The target is an acyl carrier protein from Streptomyces.

Target sequence: MSLYEPVRQCMSQHFNIPVEEITTNATLNDLGMDSLALIELVCVLKEEVHPGLSDADVAVTPDSTFSQAVQAVEAAVASLNAPTDSFPSAALRAAVQK

Starting minibinder sequence: SKEERKRRRRILKIRELKLGLRVARRTKKQSKSEEDKELLDEIIDEVSDALEDAQQKRDGGVAELFRDIIDNYSELFDDDSVNVFKKLESFAQ

Folding the sequences together gives this model.
Amino acid sequence: MSLYEPVRQCMSQHFNIPVEEITTNATLNDLGMDSLALIELVCVLKEEVHPGLSDADVAVTPDSTFSQAVQAVEAAVASLNAPTDSFPSAALRAAVQK
Amino acid sequence: SKEERKRRRRILKIRELKLGLRVARRTKKQSKSEEDKELLDEIIDEVSDALEDAQQKRDGGVAELFRDIIDNYSELFDDDSVNVFKKLESFAQ
Repeated sequence: MSLYEPVRQCMSQHFNIPVEEITTNATLNDLGMDSLALIELVCVLKEEVHPGLSDADVAVTPDSTFSQAVQAVEAAVASLNAPTDSFPSAALRAAVQK
Repeated sequence: SKEERKRRRRILKIRELKLGLRVARRTKKQSKSEEDKELLDEIIDEVSDALEDAQQKRDGGVAELFRDIIDNYSELFDDDSVNVFKKLESFAQ
């Protein structure tokens, strides 16, 4: 599921950025967001969009484009929902049985 | 200019304190322990007082405040929240 529009609306509302300025290739710096604003954004997204988000898991900088920021949030959300089969199931089952 | 740098620094302190306050309030809302909520209320009060001081152009130890939270109250917060407080301490220096 794309988080493009939810993140765009969230940014617009919390940082007072006109939604029409938040375009795919605009950098976060162009939109007036510094490093502290990015930490604030992840906190807001954790509260309003996905409670499992962590600042440590969202890899963005002010030089990131809006599209890259959305992709970073989507990647962080995807890793929270990832199946445990990327984790060795046989080893886990063996550990549990001991 | 000197005056412009002072104004920018104060604005930054206010932003940092507002974010710290947001994290503490969120943690209180999610807490299931009344004892933890009482401690979080004390933290919220301290951060709120520091925010008011910054808004009134009073000097305060904002980095020290976040360090004290990390050192004395980290068990009340999840790892993400502690990481935010560490970043806020760094920005406040």

All structures and binding outcomes described here are computed predictions, with no affinity measurements behind them.

The first round mutates the binder's Arg26 to Lys and Phe91 to Leu. Arg26, in helix 1, forms a salt bridge with target Glu47 and lies against the like-charged Lys46, while Phe91, in helix 4, packs on target Ser35, Leu36 and Ile39. The variant ranks worse than the start and is set aside. Lys26 touches Glu47 without the bridge, and Leu91 reaches only Leu36, which binder Leu12 now also meets. Either shorter side chain could account for the decline.

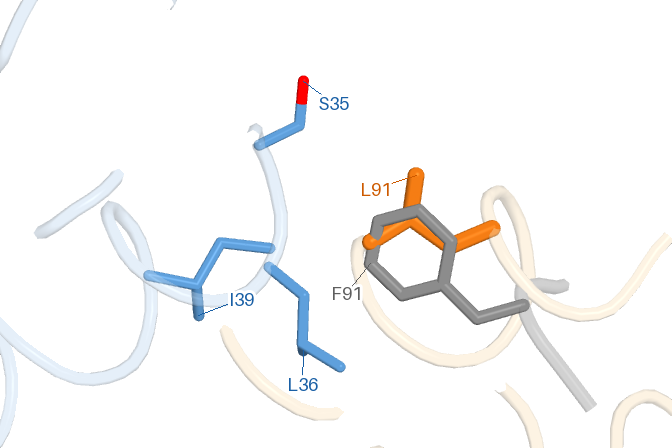
Phe91 to Leu beside target Ser35, Leu36 and Ile39, with the old side chain gray, the new one orange and target residues blue. Throughout, dashed lines are the polar contacts of just the one model drawn; the text goes by what most predictions agree on, which may be fewer bonds.

Round two changes Leu19 to Lys and Asp78 to Arg. Leu19 sits in helix 1 against target Ile39, Glu40 and Cys43, and the loop residue Asp78 pairs with target Lys46. Predicted affinity is far lower, and no reliable binding mode emerges. A charge on a partly hydrophobic patch and an arginine facing a lysine are both plausible causes.

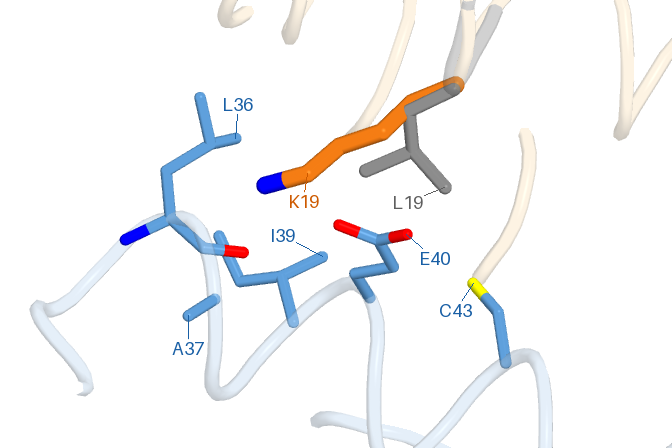
Leu19 to Lys, overlaid on the earlier pose, near target Ile39, Glu40 and Cys43.

Next come Gln30 to Glu, at a helix 1 position with no lasting target contact, and Val84 to Ile, where helix 4 rests on target Ile39. The pair is predicted to improve binding and is carried forward. Glu30 stays off the interface, and Ile84 still meets Ile39. Its extra carbon may fill that hydrophobic contact more snugly, although the two mutations are not tested separately.

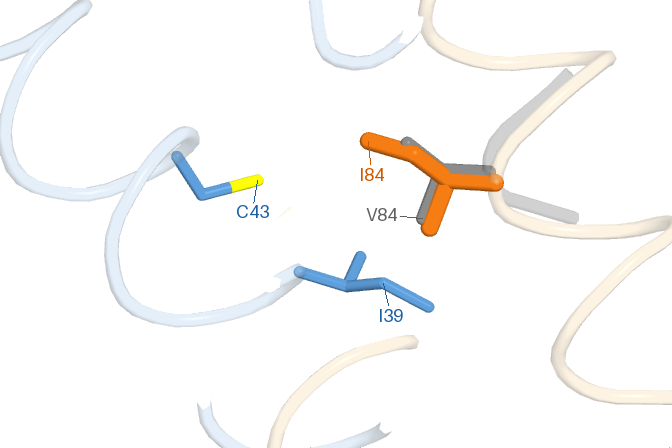
Val84 to Ile, with target Ile39 and Cys43.

Round four mutates Arg26 to Ile, at the partner of target Glu47, and Ser90 to Gly, at a helix 4 site without steady contacts. This ranks worse than the best design so far. Ile26 touches Glu47 but cannot pair with its charge, and binder Arg22 shifts its packing from Glu47 to target Val44. The lost bridge may be responsible, or glycine may loosen the helix.

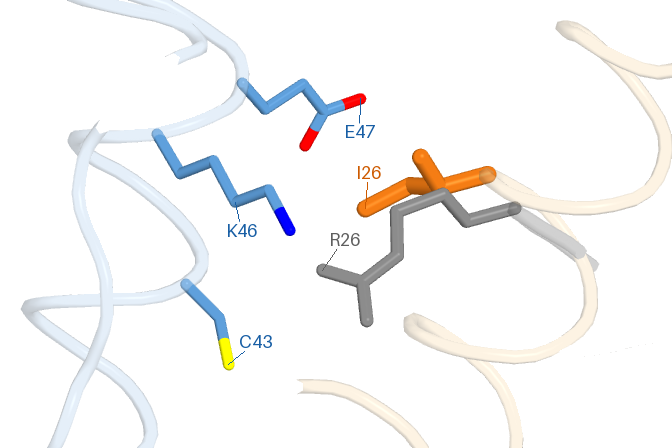
Arg26 to Ile, with target Cys43, Lys46 and Glu47.

Both mutations of round five fall in helix 1: Glu16 to His, where the glutamate packs on target Leu36, and Arg22 to Thr, where the arginine forms a salt bridge with target Glu47. They are predicted to destabilize the complex severely, leaving the binder's placement uncertain. Threonine has neither the length nor the charge to keep that bridge, though His16 may contribute too.

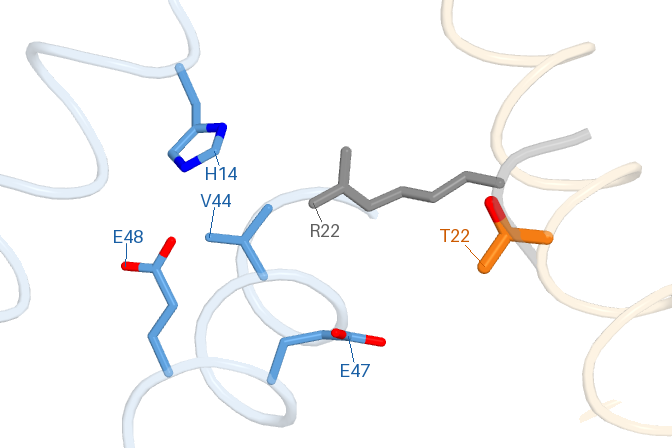
Arg22 to Thr, with target His14, Val44, Glu47 and Glu48.

Round six combines Arg22 to Gln, at the same bridge, with Leu88 to Tyr, at a helix 4 residue that only grazes target Leu36. The variant ranks far worse and yields no dependable pose. Glutamine can donate hydrogen bonds but is neutral, which suggests that polarity alone is insufficient here. The larger Tyr88 might also crowd its neighbours.

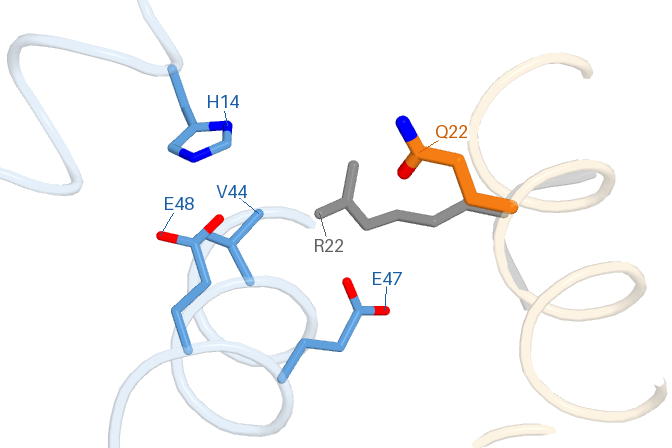
Arg22 to Gln, superimposed on the earlier pose, near target Val44 and Glu47.

In round seven, Leu19 to Ile alters the residue covering target Ile39, Glu40 and Cys43, and Arg22 to Glu alters the partner of target Glu47. The combination is predicted to be highly damaging, and the model cannot place the binder with confidence. Glu22 would face another acid, so repulsion is a likely cause, and it obscures whether isoleucine alone would fit at position 19.

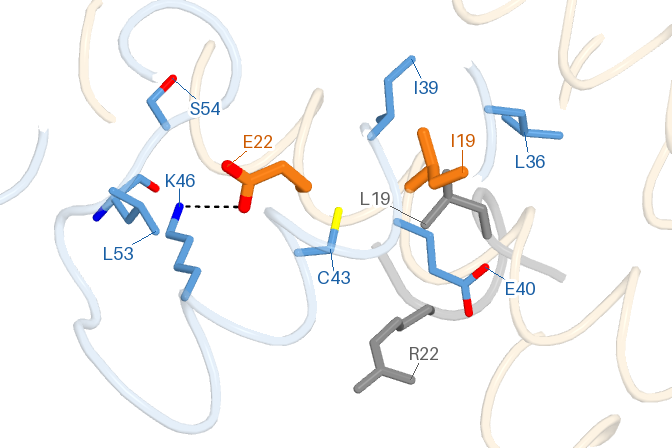
Leu19 to Ile and Arg22 to Glu, with target residues including Ile39, Glu40, Cys43 and Lys46.

Round eight makes Arg26 to Gly, beside target Lys46 and Glu47, and Lys87 to Asp. Lys87, in helix 4, lies along target Ile39 and pairs with Asp55. Predicted affinity is lower. Gly26 makes no steady contact, Asp87 keeps Ile39 but brings a negative charge close to Asp55, and binder Asp80 loses its bridge to Lys46. Poorer charge matching across both helices probably explains the result.

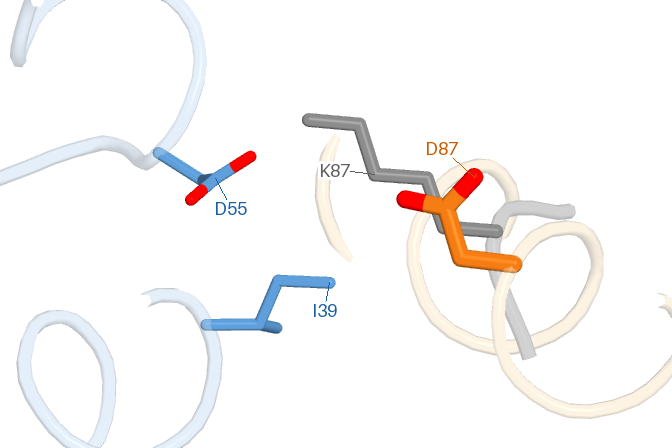
Lys87 to Asp, with target Ile39 and Asp55.

Round nine introduces Asp80 to His and Lys87 to Arg. Asp80, in helix 4, bridges to target Lys46 and hydrogen-bonds to Ser54 and the backbone of Asp55, while Lys87 contacts Ile39 and the Asp55 side chain. The mutations are predicted to impair binding greatly. Arg87 preserves the lysine's contacts, whereas His80 merely rests on Ser54, and binder Arg26 stops packing on Glu47. The loss of the aspartate's polar network is the likelier cause.

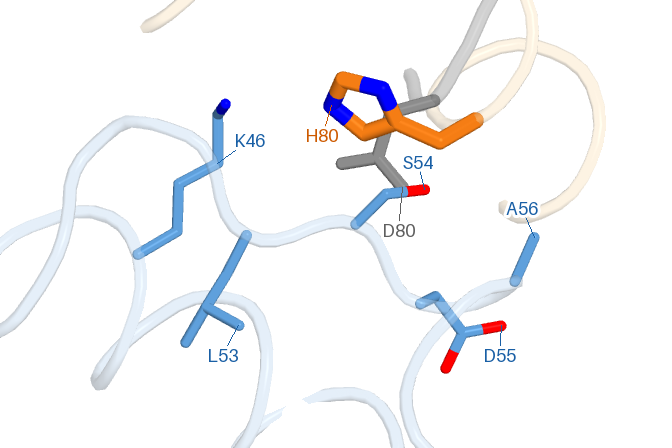
Asp80 to His, with target Lys46, Ser54 and Asp55.

Round ten pairs Arg26 to Ala with Lys87 to Pro, at the residues that bridge to target Glu47 and Asp55, respectively. The design ranks far worse, with no trustworthy arrangement of the chains. Neither replacement can form a salt bridge, and proline, which lacks a backbone amide hydrogen, probably also distorts helix 4.

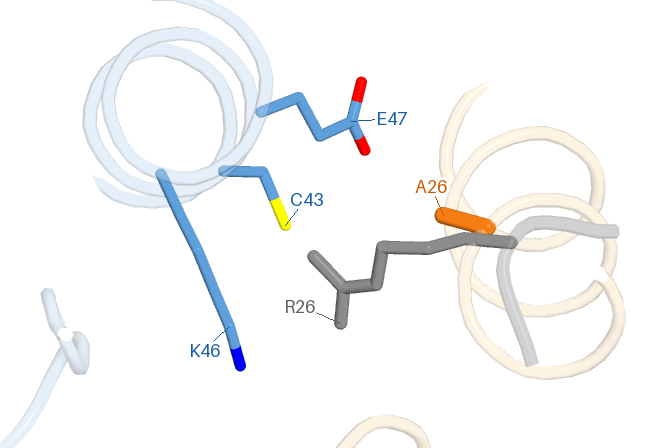
Arg26 to Ala, laid over the earlier pose, near target Cys43, Lys46 and Glu47.

Arg22 to Met and Phe91 to Tyr follow in round eleven. The arginine pairs with target Glu47, and the phenylalanine now covers target Leu36 and Ile39. Predicted affinity is much lower. Met22 settles on target Cys43 and Val44, and Tyr91 retains only Leu36. Binder Arg26 also loses its packing on Glu47, and Asp80 its bridge to Lys46. Hydrophobic contact appears a poor substitute for the charge at 22, though the tyrosine hydroxyl may be unwelcome as well.

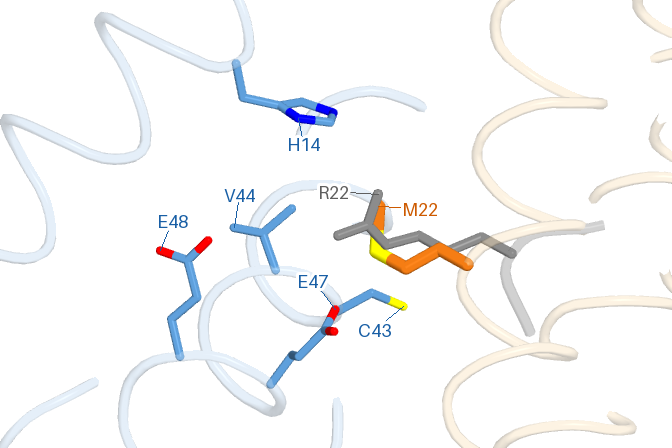
Arg22 to Met, with target Cys43, Val44 and Glu47.

Round twelve mutates Leu12 to Tyr, at a helix 1 residue that just brushes target Leu36, and Lys32 to Glu, in a loop with no steady target contact. This variant ranks better and becomes the best design so far. Tyr12 packs on Leu36, binder Asn83 gains a hydrogen bond to target Asp55, and Glu32 remains clear of the target. The broad ring plausibly covers more of the leucine, although Glu32 could help indirectly.

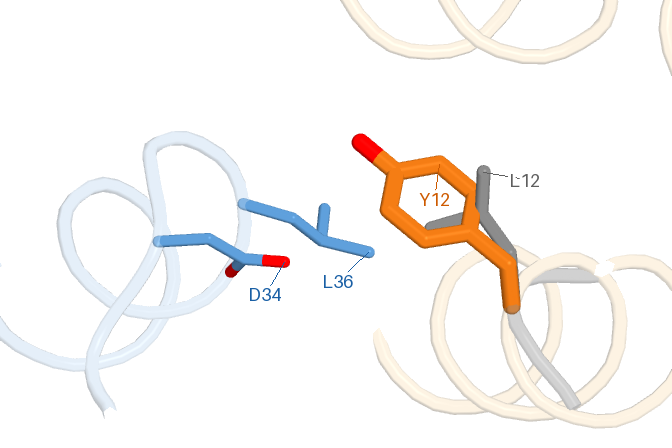
Leu12 to Tyr, with target Asp34 and Leu36.

Round thirteen tests Asp80 to Leu, at the polar link to target Lys46, Ser54 and Asp55, with Phe91 to Trp, over target Leu36 and Ile39. A large loss of binding is predicted, and no convincing complex is modelled. Leucine can make none of the aspartate's side-chain polar bonds, and tryptophan may be too bulky for its site.

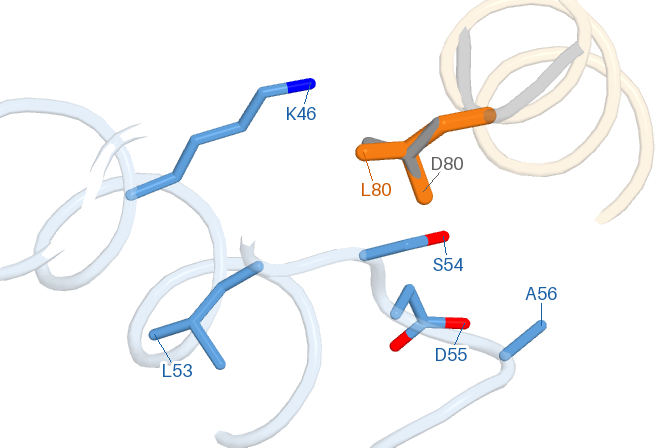
Asp80 to Leu, overlaid on the earlier pose, near target Lys46, Ser54 and Asp55.

In round fourteen, Arg7 to Glu changes a helix 1 residue away from the interface, and Phe91 to Met changes the ring on target Leu36 and Ile39. The pair is predicted to be advantageous, and both mutations are kept. Met91 holds those contacts and also reaches target Ser35. A long, flexible side chain may follow this surface better than branched leucine or a rigid ring. Glu7 touches no target residue but might ease repulsion within its very basic stretch of helix.

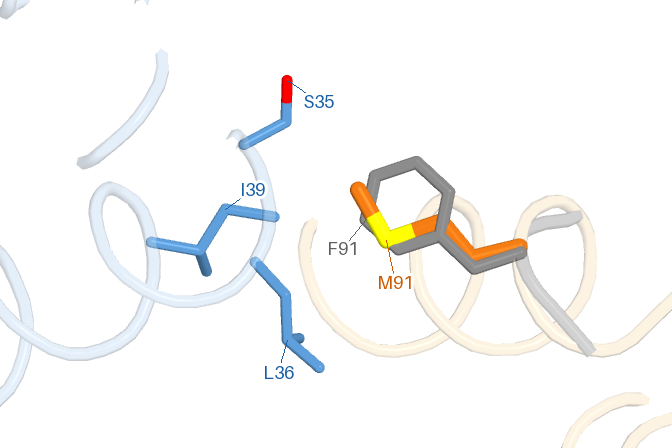
Phe91 to Met, with target Ser35, Leu36 and Ile39.

Round fifteen brings Lys2 to Leu, near the N-terminus and out of contact, and Asn83 to Gly, at the helix 4 residue hydrogen-bonded to target Asp55. The changes are predicted to stabilize the complex and are retained. Neither new residue contacts the target steadily, but binder Ile84 now packs on Asp55. Glycine may permit a closer approach, though the contacts do not clearly explain the gain.

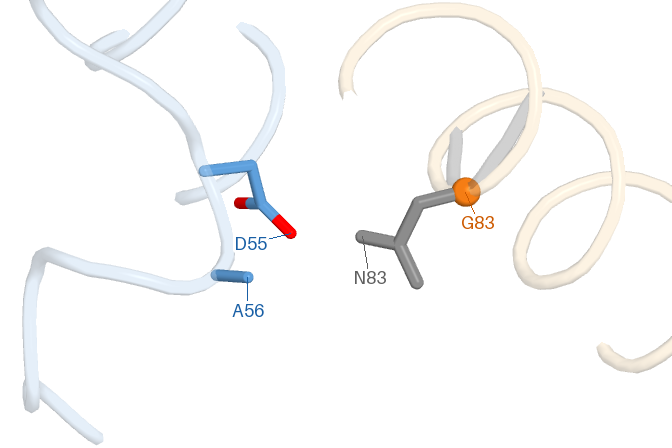
Asn83 to Gly, with target Asp55 and Ala56.

Round sixteen makes Leu19 to Glu and Arg26 to Glu. Leu19 still covers target Ile39, Glu40 and Cys43, while Arg26 now packs on target Lys46 and Glu47 without a salt bridge. The variant ranks far below the best design so far, and its pose is unresolved. The new acids would lie near Glu40 and Glu47, where repulsion probably compounds the loss of hydrophobic packing.

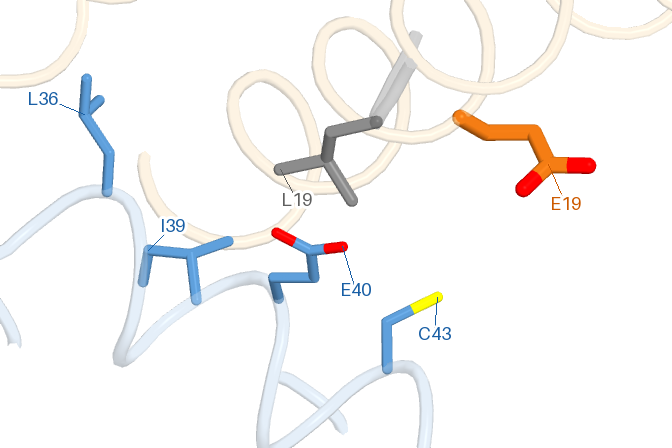
Leu19 to Glu, with target Leu36, Ile39, Glu40 and Cys43.

Round seventeen combines Leu19 to Pro, on that same patch, with Ile84 to Tyr, against target Ile39 and Asp55. Predicted affinity is far lower, and the binder finds no well-defined position. Proline likely disrupts helix 1, and tyrosine may overfill a space that accommodates valine or isoleucine.

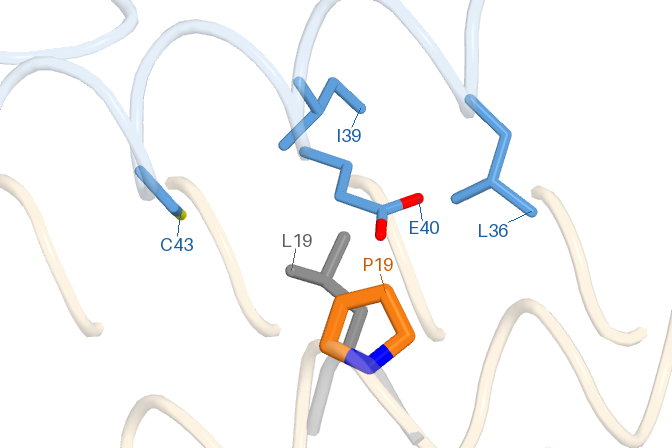
Leu19 to Pro, superimposed on the earlier pose, near target Ile39, Glu40 and Cys43.

Round eighteen mutates Arg22 to Tyr and Arg26 to Tyr, the first salt-bridged to target Glu47 and the second lying against Lys46 and Glu47. The pair is predicted to be very damaging. Tyr22 packs on target Cys43 and Val44 and hydrogen-bonds to Glu47, which Tyr26 also touches. Binder Lys29 picks up a bridge to Glu47, while Met91 loses target Ser35. These new contacts apparently cannot replace the two arginines.

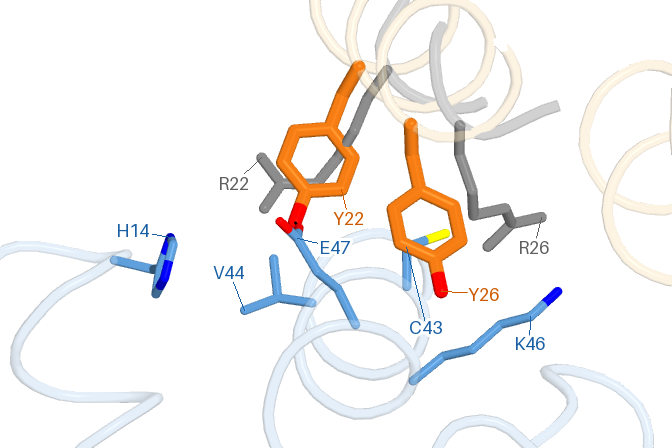
Arg22 to Tyr and Arg26 to Tyr, with target Cys43, Val44, Lys46 and Glu47.

The best design overall comes from round fifteen. It carries Leu2, Glu7, Tyr12, Glu30, Glu32, Gly83, Ile84 and Met91, ranks far better than the start, and has a confidently predicted interface.

Final sequence: SLEERKERRRIYKIRELKLGLRVARRTKKESESEEDKELLDEIIDEVSDALEDAQQKRDGGVAELFRDIIDNYSELFDDDSVGIFKKLESMAQ

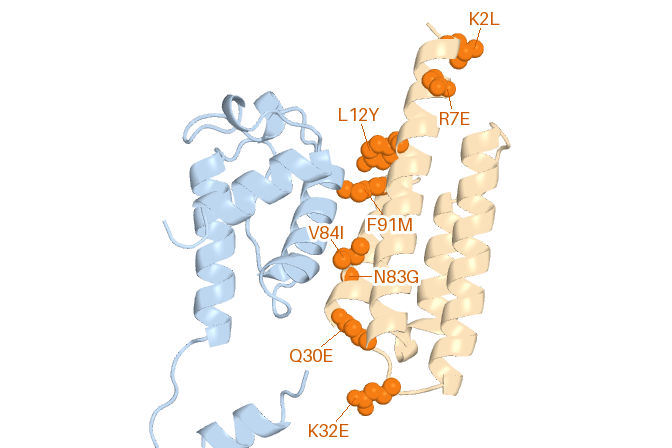
The final complex, with the target pale blue, the binder pale orange and side chains that differ from the start as orange spheres.

Against this target, the predictions favor a hydrophobic centre bordered by matched charges, presented by binder helices 1 and 4. Target Leu36, Ile39 and Cys43 are best covered by leucine at binder position 19, with tyrosine at 12, isoleucine at 84 and flexible methionine at 91. Around them, the preferred binder residues are Arg22 and Arg26 at target Glu47, Asp78 and Asp80 at Lys46, and Lys87 at Asp55, with Asp80 also hydrogen-bonding to Ser54 and the Asp55 backbone. Binder Arg15 pairs with target Asp34, but its importance is untested.

Every variant that replaces Leu19, Arg22, Arg26, Asp80 or Lys87 ranks worse, although each carries a second mutation, so individual contributions remain inferences. The predictions argue against charge at 19, acids facing target Glu47 or Asp55, neutral replacements for the salt-bridging residues at 22 and 80, larger rings at 84 and 91, and proline in either binding helix.